The binder, a nanobody, covers a face of beta strands on a PEP-CTERM protein-sorting domain-containing protein from Acidiphilium, along with neighbouring loops and a short helical stretch. This surface mixes aromatic rings with small and polar side chains. All structures and outcomes here are computed rather than measured, with each effect found by comparing how predicted interfaces score.

Target sequence: MMGSGVAHATPSLDFSVQAWTAQTPNSGSASSNQQALPSNPIISATNAFFTGNFLGLPNWQDNSQNTNTLNDFTNNLTGFSNVKYYNGNSGTTVLSTGGFGSATLFDLTFTLNHTLSATVTHDDGFSLWNATNTGNALFNYAHPTSAVPDSISVGPGTYNLWYLEANGAPAQLTFSNVKVPEPGSLLLLGTGLVGLGLILRRRRSRTA

Starting nanobody: EVQLVESGGGLVQAGGSLRLSCVASGIDIRLHAMAWYRQPPGNERDWVATIVHGVTKYADSVKGRFTVSRDNAKNTLYLQMNSLEPEDTATYYCWDFFHDIWGQGTLVTVSS

Predicted structure:
Amino acid sequence: MMGSGVAHATPSLDFSVQAWTAQTPNSGSASSNQQALPSNPIISATNAFFTGNFLGLPNWQDNSQNTNTLNDFTNNLTGFSNVKYYNGNSGTTVLSTGGFGSATLFDLTFTLNHTLSATVTHDDGFSLWNATNTGNALFNYAHPTSAVPDSISVGPGTYNLWYLEANGAPAQLTFSNVKVPEPGSLLLLGTGLVGLGLILRRRRSRTA
Amino acid sequence: EVQLVESGGGLVQAGGSLRLSCVASGIDIRLHAMAWYRQPPGNERDWVATIVHGVTKYADSVKGRFTVSRDNAKNTLYLQMNSLEPEDTATYYCWDFFHDIWGQGTLVTVSS
């Protein structure tokens, strides 16, 4: 039986979400409007889709070939608040159509006061940028792809995660294997136990 | 409270230049998409330019003449307008997409 290591609570992150959606006629996987980048030409007021806040870690997946809507992808916007729609869009707006006929671009902004390591599984592309030191992406997997896991590790700061859904279903943006630093209080507890001359391992009550 | 306040509009001769300012309070202009729009007299608002994460985009009618920039220390978005034409006459607005907040606008009049 694999003993649990010191459990670190999986953080919920507070994301500001902005999104754009557009028809993209005559596009292919290499077209600039199919890249999960801040340079994507989809970004315009005409293509504004929605804004909202998301509390959690994305685990967004679309498993429907016939609908591929925001509601399908986000499980009816579970974890979202303050949702506003633009240009006649709604939770039933289709995120993309096959043949790169339409696409949806998300910009997720979040702030960390600690290091975060995670695996990001993405269909289609994503890229991660430091919001205050613009330049090159910290992680650049912006091209359309089937579901691919890629690891990230970033320290304290404010970041933009760009995600693009293209070429119809499926869609996926999922954080897994999330790790954060151990709280300093556990270090203080361990030091105190050693200082008492006891080899009592830190006894953690199993907590719900 | 989130507020956007535009300034810098006025009367200018065709071929001239003008710089508009949009001072933001209650938000950090670096984090979200912001835009400039204009409303010509008797017409609807038209998109002029957008800035997201330092990347700027422009309407075809203003490309090469208008430049968006920002001063992060002053939390201010700028629109530099060069080679102005009478067709640029409009009330200019800045917009914060995430908060859906508009400024009050600043009038630009370009005389021939």

Numbering runs sequentially along each chain and follows no antibody scheme. Of the nanobody's three binding loops, CDR1 starts out against target Gln18, Trp20, Thr109 and Thr132. CDR2 reaches from the target loop around Ser39 to Trp162, and CDR3 lays two phenylalanines across the strands. Each variant is built on the incumbent, the best design so far.

## Three CDR2 positions and position 98

What happens when the binder takes Val52 to Leu, Val55 to Asn, Lys57 to His and Phe98 to His together?

The variant badly underperforms the starting design in silico. Originally, the two valines rest against target Ile43, Trp162, Pro38 and Ser39, Lys57 hydrogen bonds to the target's loop backbone, and Phe98 lies on the strands. The variant cannot be placed reliably on the target, so its contacts are unknown, and no single mutation can be blamed.

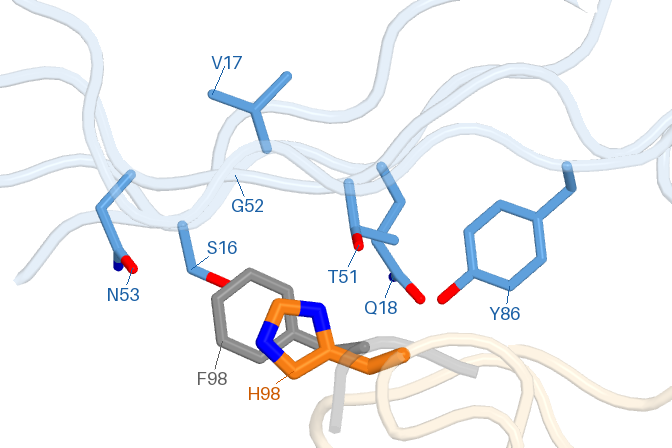
Phe98 to His is shown near target Ser16, Val17, Gln18 and Thr51, with the old side chain gray, the new one orange and target residues blue. Throughout, dashed lines are the polar contacts of just the one model drawn; the text counts only contacts that most of the models share.

## Methionine at 98

How does binder Phe98 to Met fare alone?

It is far inferior by the score. The phenylalanine covers target Ser16, Val17, Gln18, Thr51 and Gly52, while the methionine variant has no dependable docked structure. Methionine is hydrophobic but flexible, which suggests that this patch, left open by a glycine, prefers a flat, rigid ring.

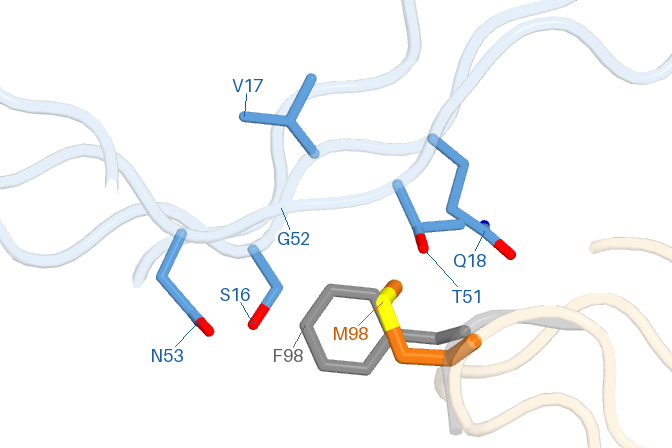
Phe98 to Met is shown beside target Ser16, Val17, Thr51 and Gly52.

## Glutamine at 97

What about the binder's neighbouring ring, with Phe97 to Gln?

This variant also underperforms heavily in silico. Phe97 sits among target Gln18, Trp20, Ala48, Thr51 and Tyr86, and its backbone hydrogen bonds to Tyr86. Where glutamine would sit is uncertain, but a polar amide probably cannot replace the broad nonpolar surface that meets two target aromatics.

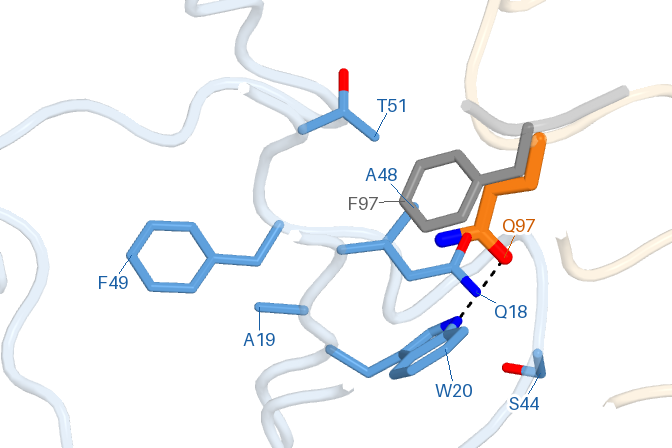
Phe97 to Gln appears among target Gln18, Trp20, Ala48 and Thr51.

## Both CDR3 phenylalanines

What if binder Phe97 to Gln is paired with Phe98 to Tyr?

The pair is inferior to the incumbent by the score, though less severely than Gln97 alone. The ring against target Trp20 is again missing, while position 98 stays aromatic. Tyrosine may offset some of the loss, but the modelled complex is too uncertain to show how.

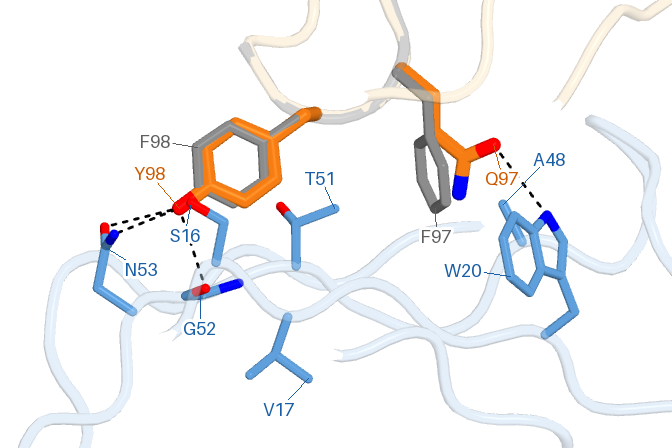
Phe97 to Gln and Phe98 to Tyr appear with target Val17, Trp20, Ala48 and Thr51.

## Serine at 98

How does a small polar side chain do, with binder Phe98 to Ser?

It underperforms by a wide margin in silico. No trustworthy placement emerges, and serine is likely too short to span the target strands carrying Val17 and Gly52 as phenylalanine does. Together with the methionine result, this points to a need for both size and shape.

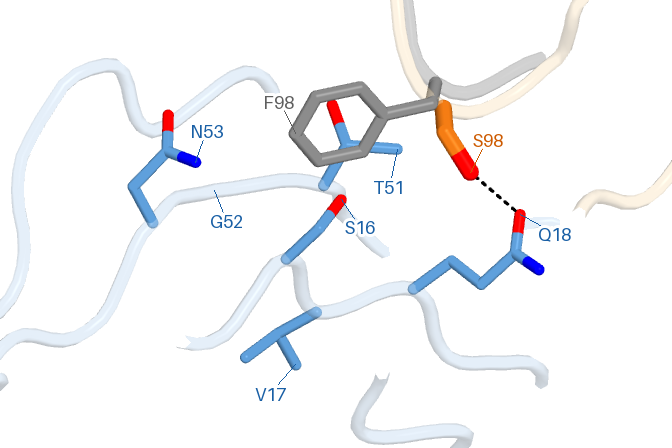
Phe98 to Ser is drawn with target Ser16, Val17, Gln18 and Gly52.

## Four hydrophobic replacements

What comes of binder Leu31 to Phe, Thr50 to Ile, Val52 to Leu and Phe98 to Leu?

By the score, the combination is inferior. In the incumbent, Leu31 meets target Thr109, Thr50 only grazes target Ile43, and Val52 fits against target Ile43 and Trp162. The new contacts are unresolved. Losing the ring at 98 is a plausible cause, although the four effects cannot be separated.

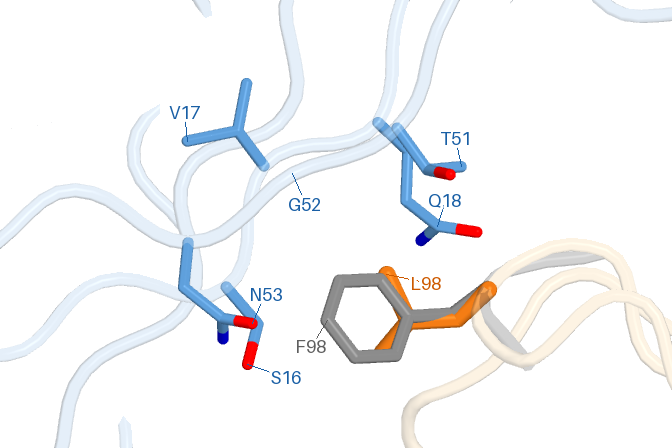
Phe98 to Leu is shown near target Val17, Gln18, Thr51 and Gly52.

## Lysine at 30

What does binder Arg30 to Lys do in CDR1?

It strongly underperforms in silico. Arg30 leans on Thr132 in a target loop, and with lysine the prediction no longer settles on a clear arrangement. The positive charge is preserved, and this modest contact does not explain so large a drop.

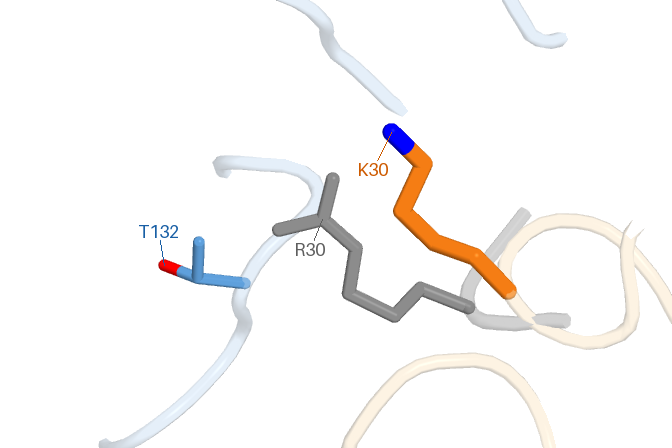
Arg30 to Lys is shown beside target Thr132.

## Positions 31, 32, 55 and 57

How does the binder respond to Leu31 to Ser, His32 to Gln, Val55 to Thr and Lys57 to Tyr?

The result is greatly inferior by the score. Beforehand, Leu31 and His32 touch target Thr109 and Gln18, Val55 covers target Pro38 and Ser39, and Lys57 bonds to the backbone of target Ser39 and Asn40. Making two nonpolar contacts polar while replacing the lysine may loosen both loops, but there is no reliable structure to check this against.

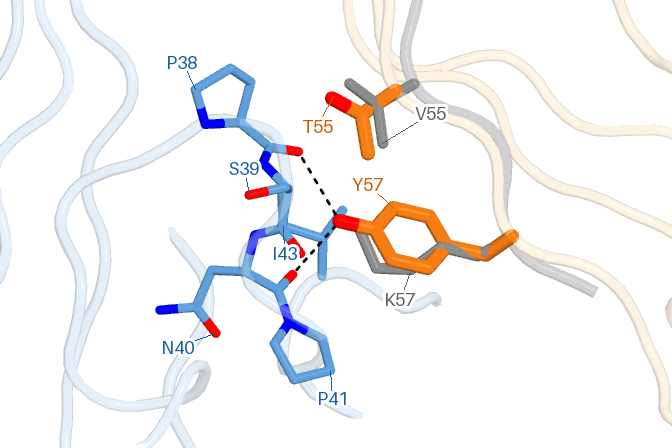
Lys57 to Tyr and Val55 to Thr appear by target Pro38, Ser39, Asn40 and Pro41.

## Positions 29, 30, 33 and 53

What follows from binder Ile29 to Val, Arg30 to Gln, Ala33 to Thr and His53 to Arg?

In silico, this set underperforms sharply. Ile29 has no consistent target partner, but Ala33 lies against target Trp20 and bonds through its backbone to target Gln18. His53 hydrogen bonds to target Asn160 and touches Ala131 and Trp162. Larger side chains at 33 and 53 could crowd these sites, though the variant's placement is unclear and neither mutation is tested alone.

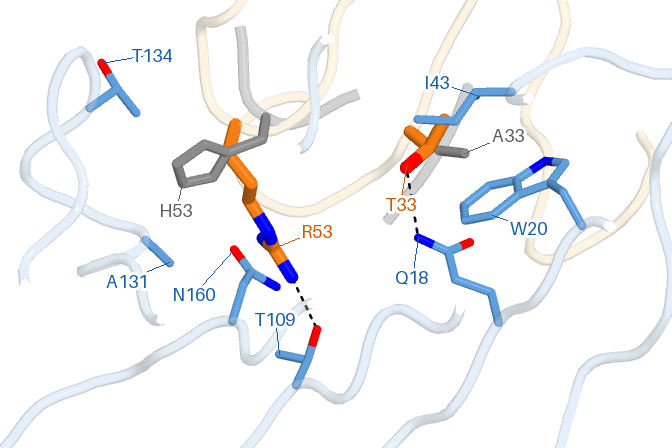
His53 to Arg and Ala33 to Thr are drawn with target Gln18, Trp20, Ala131 and Asn160.

## Position 53 with CDR3

Where do binder His53 to Ile, Phe97 to Thr, His99 to Gln and Asp100 to Val lead?

They give a design that is far inferior by the score, with no convincing docked arrangement. Isoleucine cannot make the histidine's hydrogen bond to target Asn160, and threonine lacks the ring that meets target Trp20. Either loss could matter, as could altering Asp100 beside target Tyr86. His99 has no regular contact to lose.

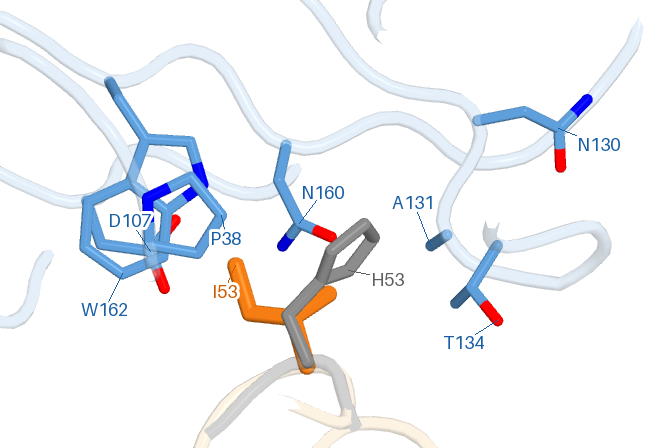
His53 to Ile, with the variant overlaid on the earlier design's pose, is shown near target Asp107, Asn160 and Trp162.

## Positions 31 and 97

What is the effect of binder Leu31 to Lys with Phe97 to Ser?

The variant underperforms the incumbent severely in silico, and its position on the target is undetermined. Hydrophobic side chains facing target Thr109 and Trp20 both turn polar. Given the Gln97 result, removing that ring may be enough to account for the decline.

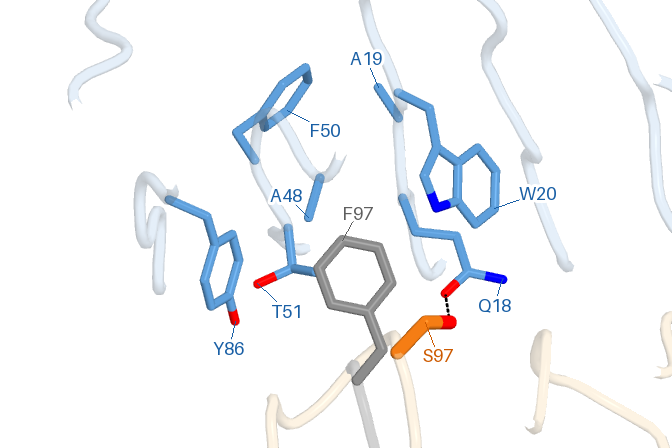
Phe97 to Ser appears among target Gln18, Trp20, Ala48 and Tyr86.

## Positions 30 and 57

How do binder Arg30 to Leu and Lys57 to Arg perform together?

They outperform the starting design in silico, and both carry forward in the new incumbent. Leu30 keeps the contact with target Thr132. Arg57 still meets target Pro41 but lacks the lysine's hydrogen bonds. Elsewhere, binder Phe97 shifts from target Thr51 and Tyr86 toward Ile43, Ser44 and Ala45, and binder Phe98 leaves target Ser16. These contacts offer no clear reason for the gain.

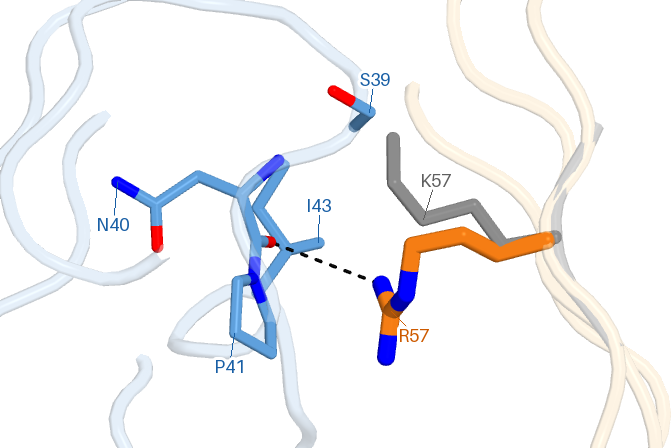
Lys57 to Arg, with the old binder overlaid on the new pose, is shown by target Ser39, Asn40, Pro41 and Ile43.

## Positions 30, 31, 50 and 97

What happens with binder Leu30 to Gln, Leu31 to Phe, Thr50 to Ile and Phe97 to Tyr?

This variant is superior by the score, so all four mutations are kept. Gln30 only brushes target Thr132, while Phe31 trades target Thr109 for Ala131 and Thr132 and retains Thr158. Ile50 rests on target Ile43 and Ser44, where threonine hardly reaches.

Tyr97 returns to the site that phenylalanine occupies in the starting design and hydrogen bonds to the backbone of target Ala19, Phe49 and Phe50. Its hydroxyl plausibly anchors the ring there. Binder His32 and Ala33 also regain target Gln18, and binder Trp47 meets target Ser44. The credit belongs to the group, since no mutation is isolated.

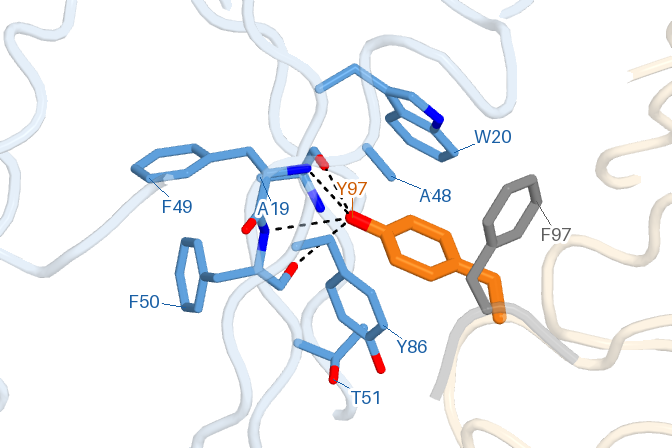
Phe97 to Tyr, with the old binder overlaid on the new pose, appears among target Ala19, Trp20, Phe49 and Phe50.

## Asparagine at 97

How does binder Tyr97 to Asn compare?

It underperforms the incumbent drastically in silico and yields no credible complex. Asparagine can form hydrogen bonds, but it is probably too short to reach the backbone that tyrosine engages, and it offers no ring to target Trp20 and Tyr86.

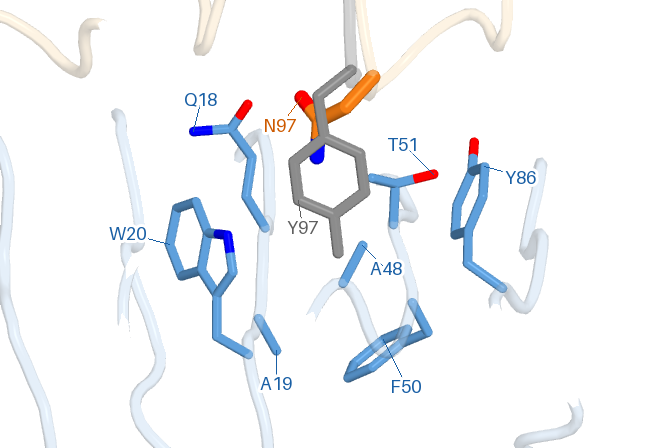
Tyr97 to Asn, with the variant overlaid on the earlier design's pose, is drawn with target Ala19, Trp20, Phe50 and Tyr86.

## Histidine at 57

What does binder Arg57 to His bring?

It outperforms the incumbent in silico and is retained. In the incumbent's model, Arg57 bonds to the backbone of target Ser39 and touches Pro41. His57 instead bonds to the backbone of target Pro38 and nestles against Ser39 and Ile43, so a compact polar ring seems to suit this loop. His57 also appears in the unsuccessful first variant, a reminder that a group's result need not apply to each member.

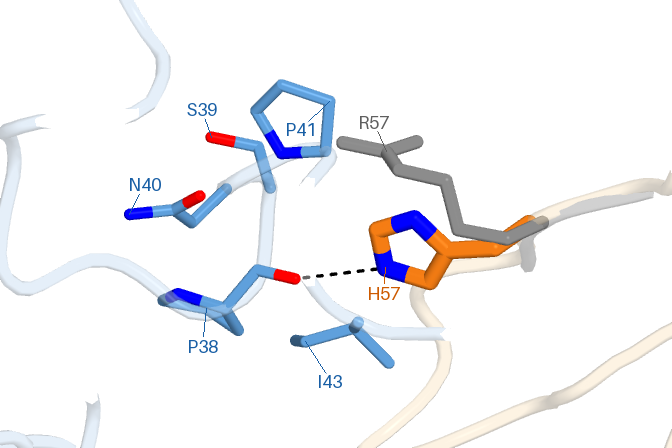
Arg57 to His is shown beside target Pro38, Ser39, Pro41 and Ile43.

## Valine at 57

And what of binder His57 to Val?

By the score it is far inferior, so histidine stays. The variant's contacts cannot be assigned, but a valine side chain cannot hydrogen bond to target Pro38 and may be too short to fill the space by Ser39 and Ile43.

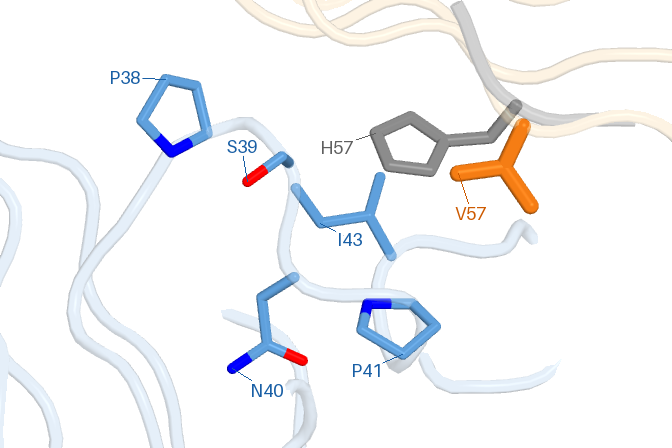
His57 to Val, with the variant overlaid on the earlier design's pose, appears near target Pro38, Ser39 and Ile43.

## What the target asks of a binder

The best design carries Arg30 to Gln, Leu31 to Phe, Thr50 to Ile, Lys57 to His and Phe97 to Tyr, and it far outperforms the start in silico.

Its sequence: EVQLVESGGGLVQAGGSLRLSCVASGIDIQFHAMAWYRQPPGNERDWVAIIVHGVTHYADSVKGRFTVSRDNAKNTLYLQMNSLEPEDTATYYCWDYFHDIWGQGTLVTVSS

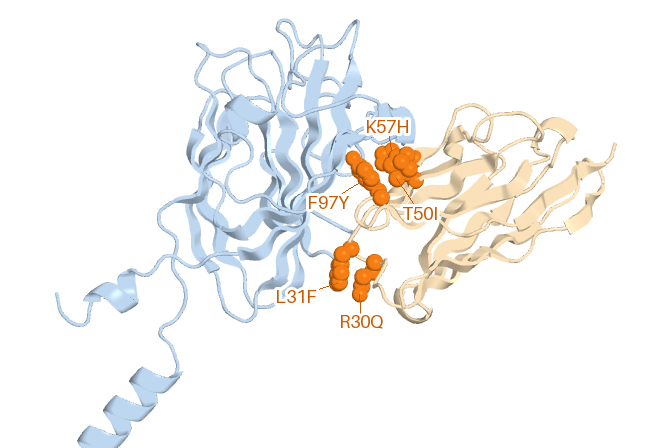
The whole final complex has the target in pale blue, the binder in pale orange and the side chains that differ from the start as orange spheres.

The predictions favor two aromatic rings in CDR3: tyrosine at 97, lying against target Trp20 and Tyr86 while bonding to nearby backbone, and phenylalanine at 98, over target Val17 and Gly52. At binder position 57 they favor histidine, which offers the target's Pro38 loop both a hydrogen bond and close packing.

Other preferences rest on grouped mutations and the final model, so they are less certain. Hydrophobic binder residues Phe31, Ile50, Val52 and Val55 cover target Ala131, Ile43, Trp162 and Pro38, respectively, and small Ala33 fits against target Trp20. Binder His32 hydrogen bonds to target Ser16, binder His53 to target Asp107 and Asn160, and binder Asp100 forms a salt bridge with target Lys84.

The predictions argue against nonaromatic side chains at 97 or 98, valine at 57 and, for reasons the contacts leave open, lysine at 30.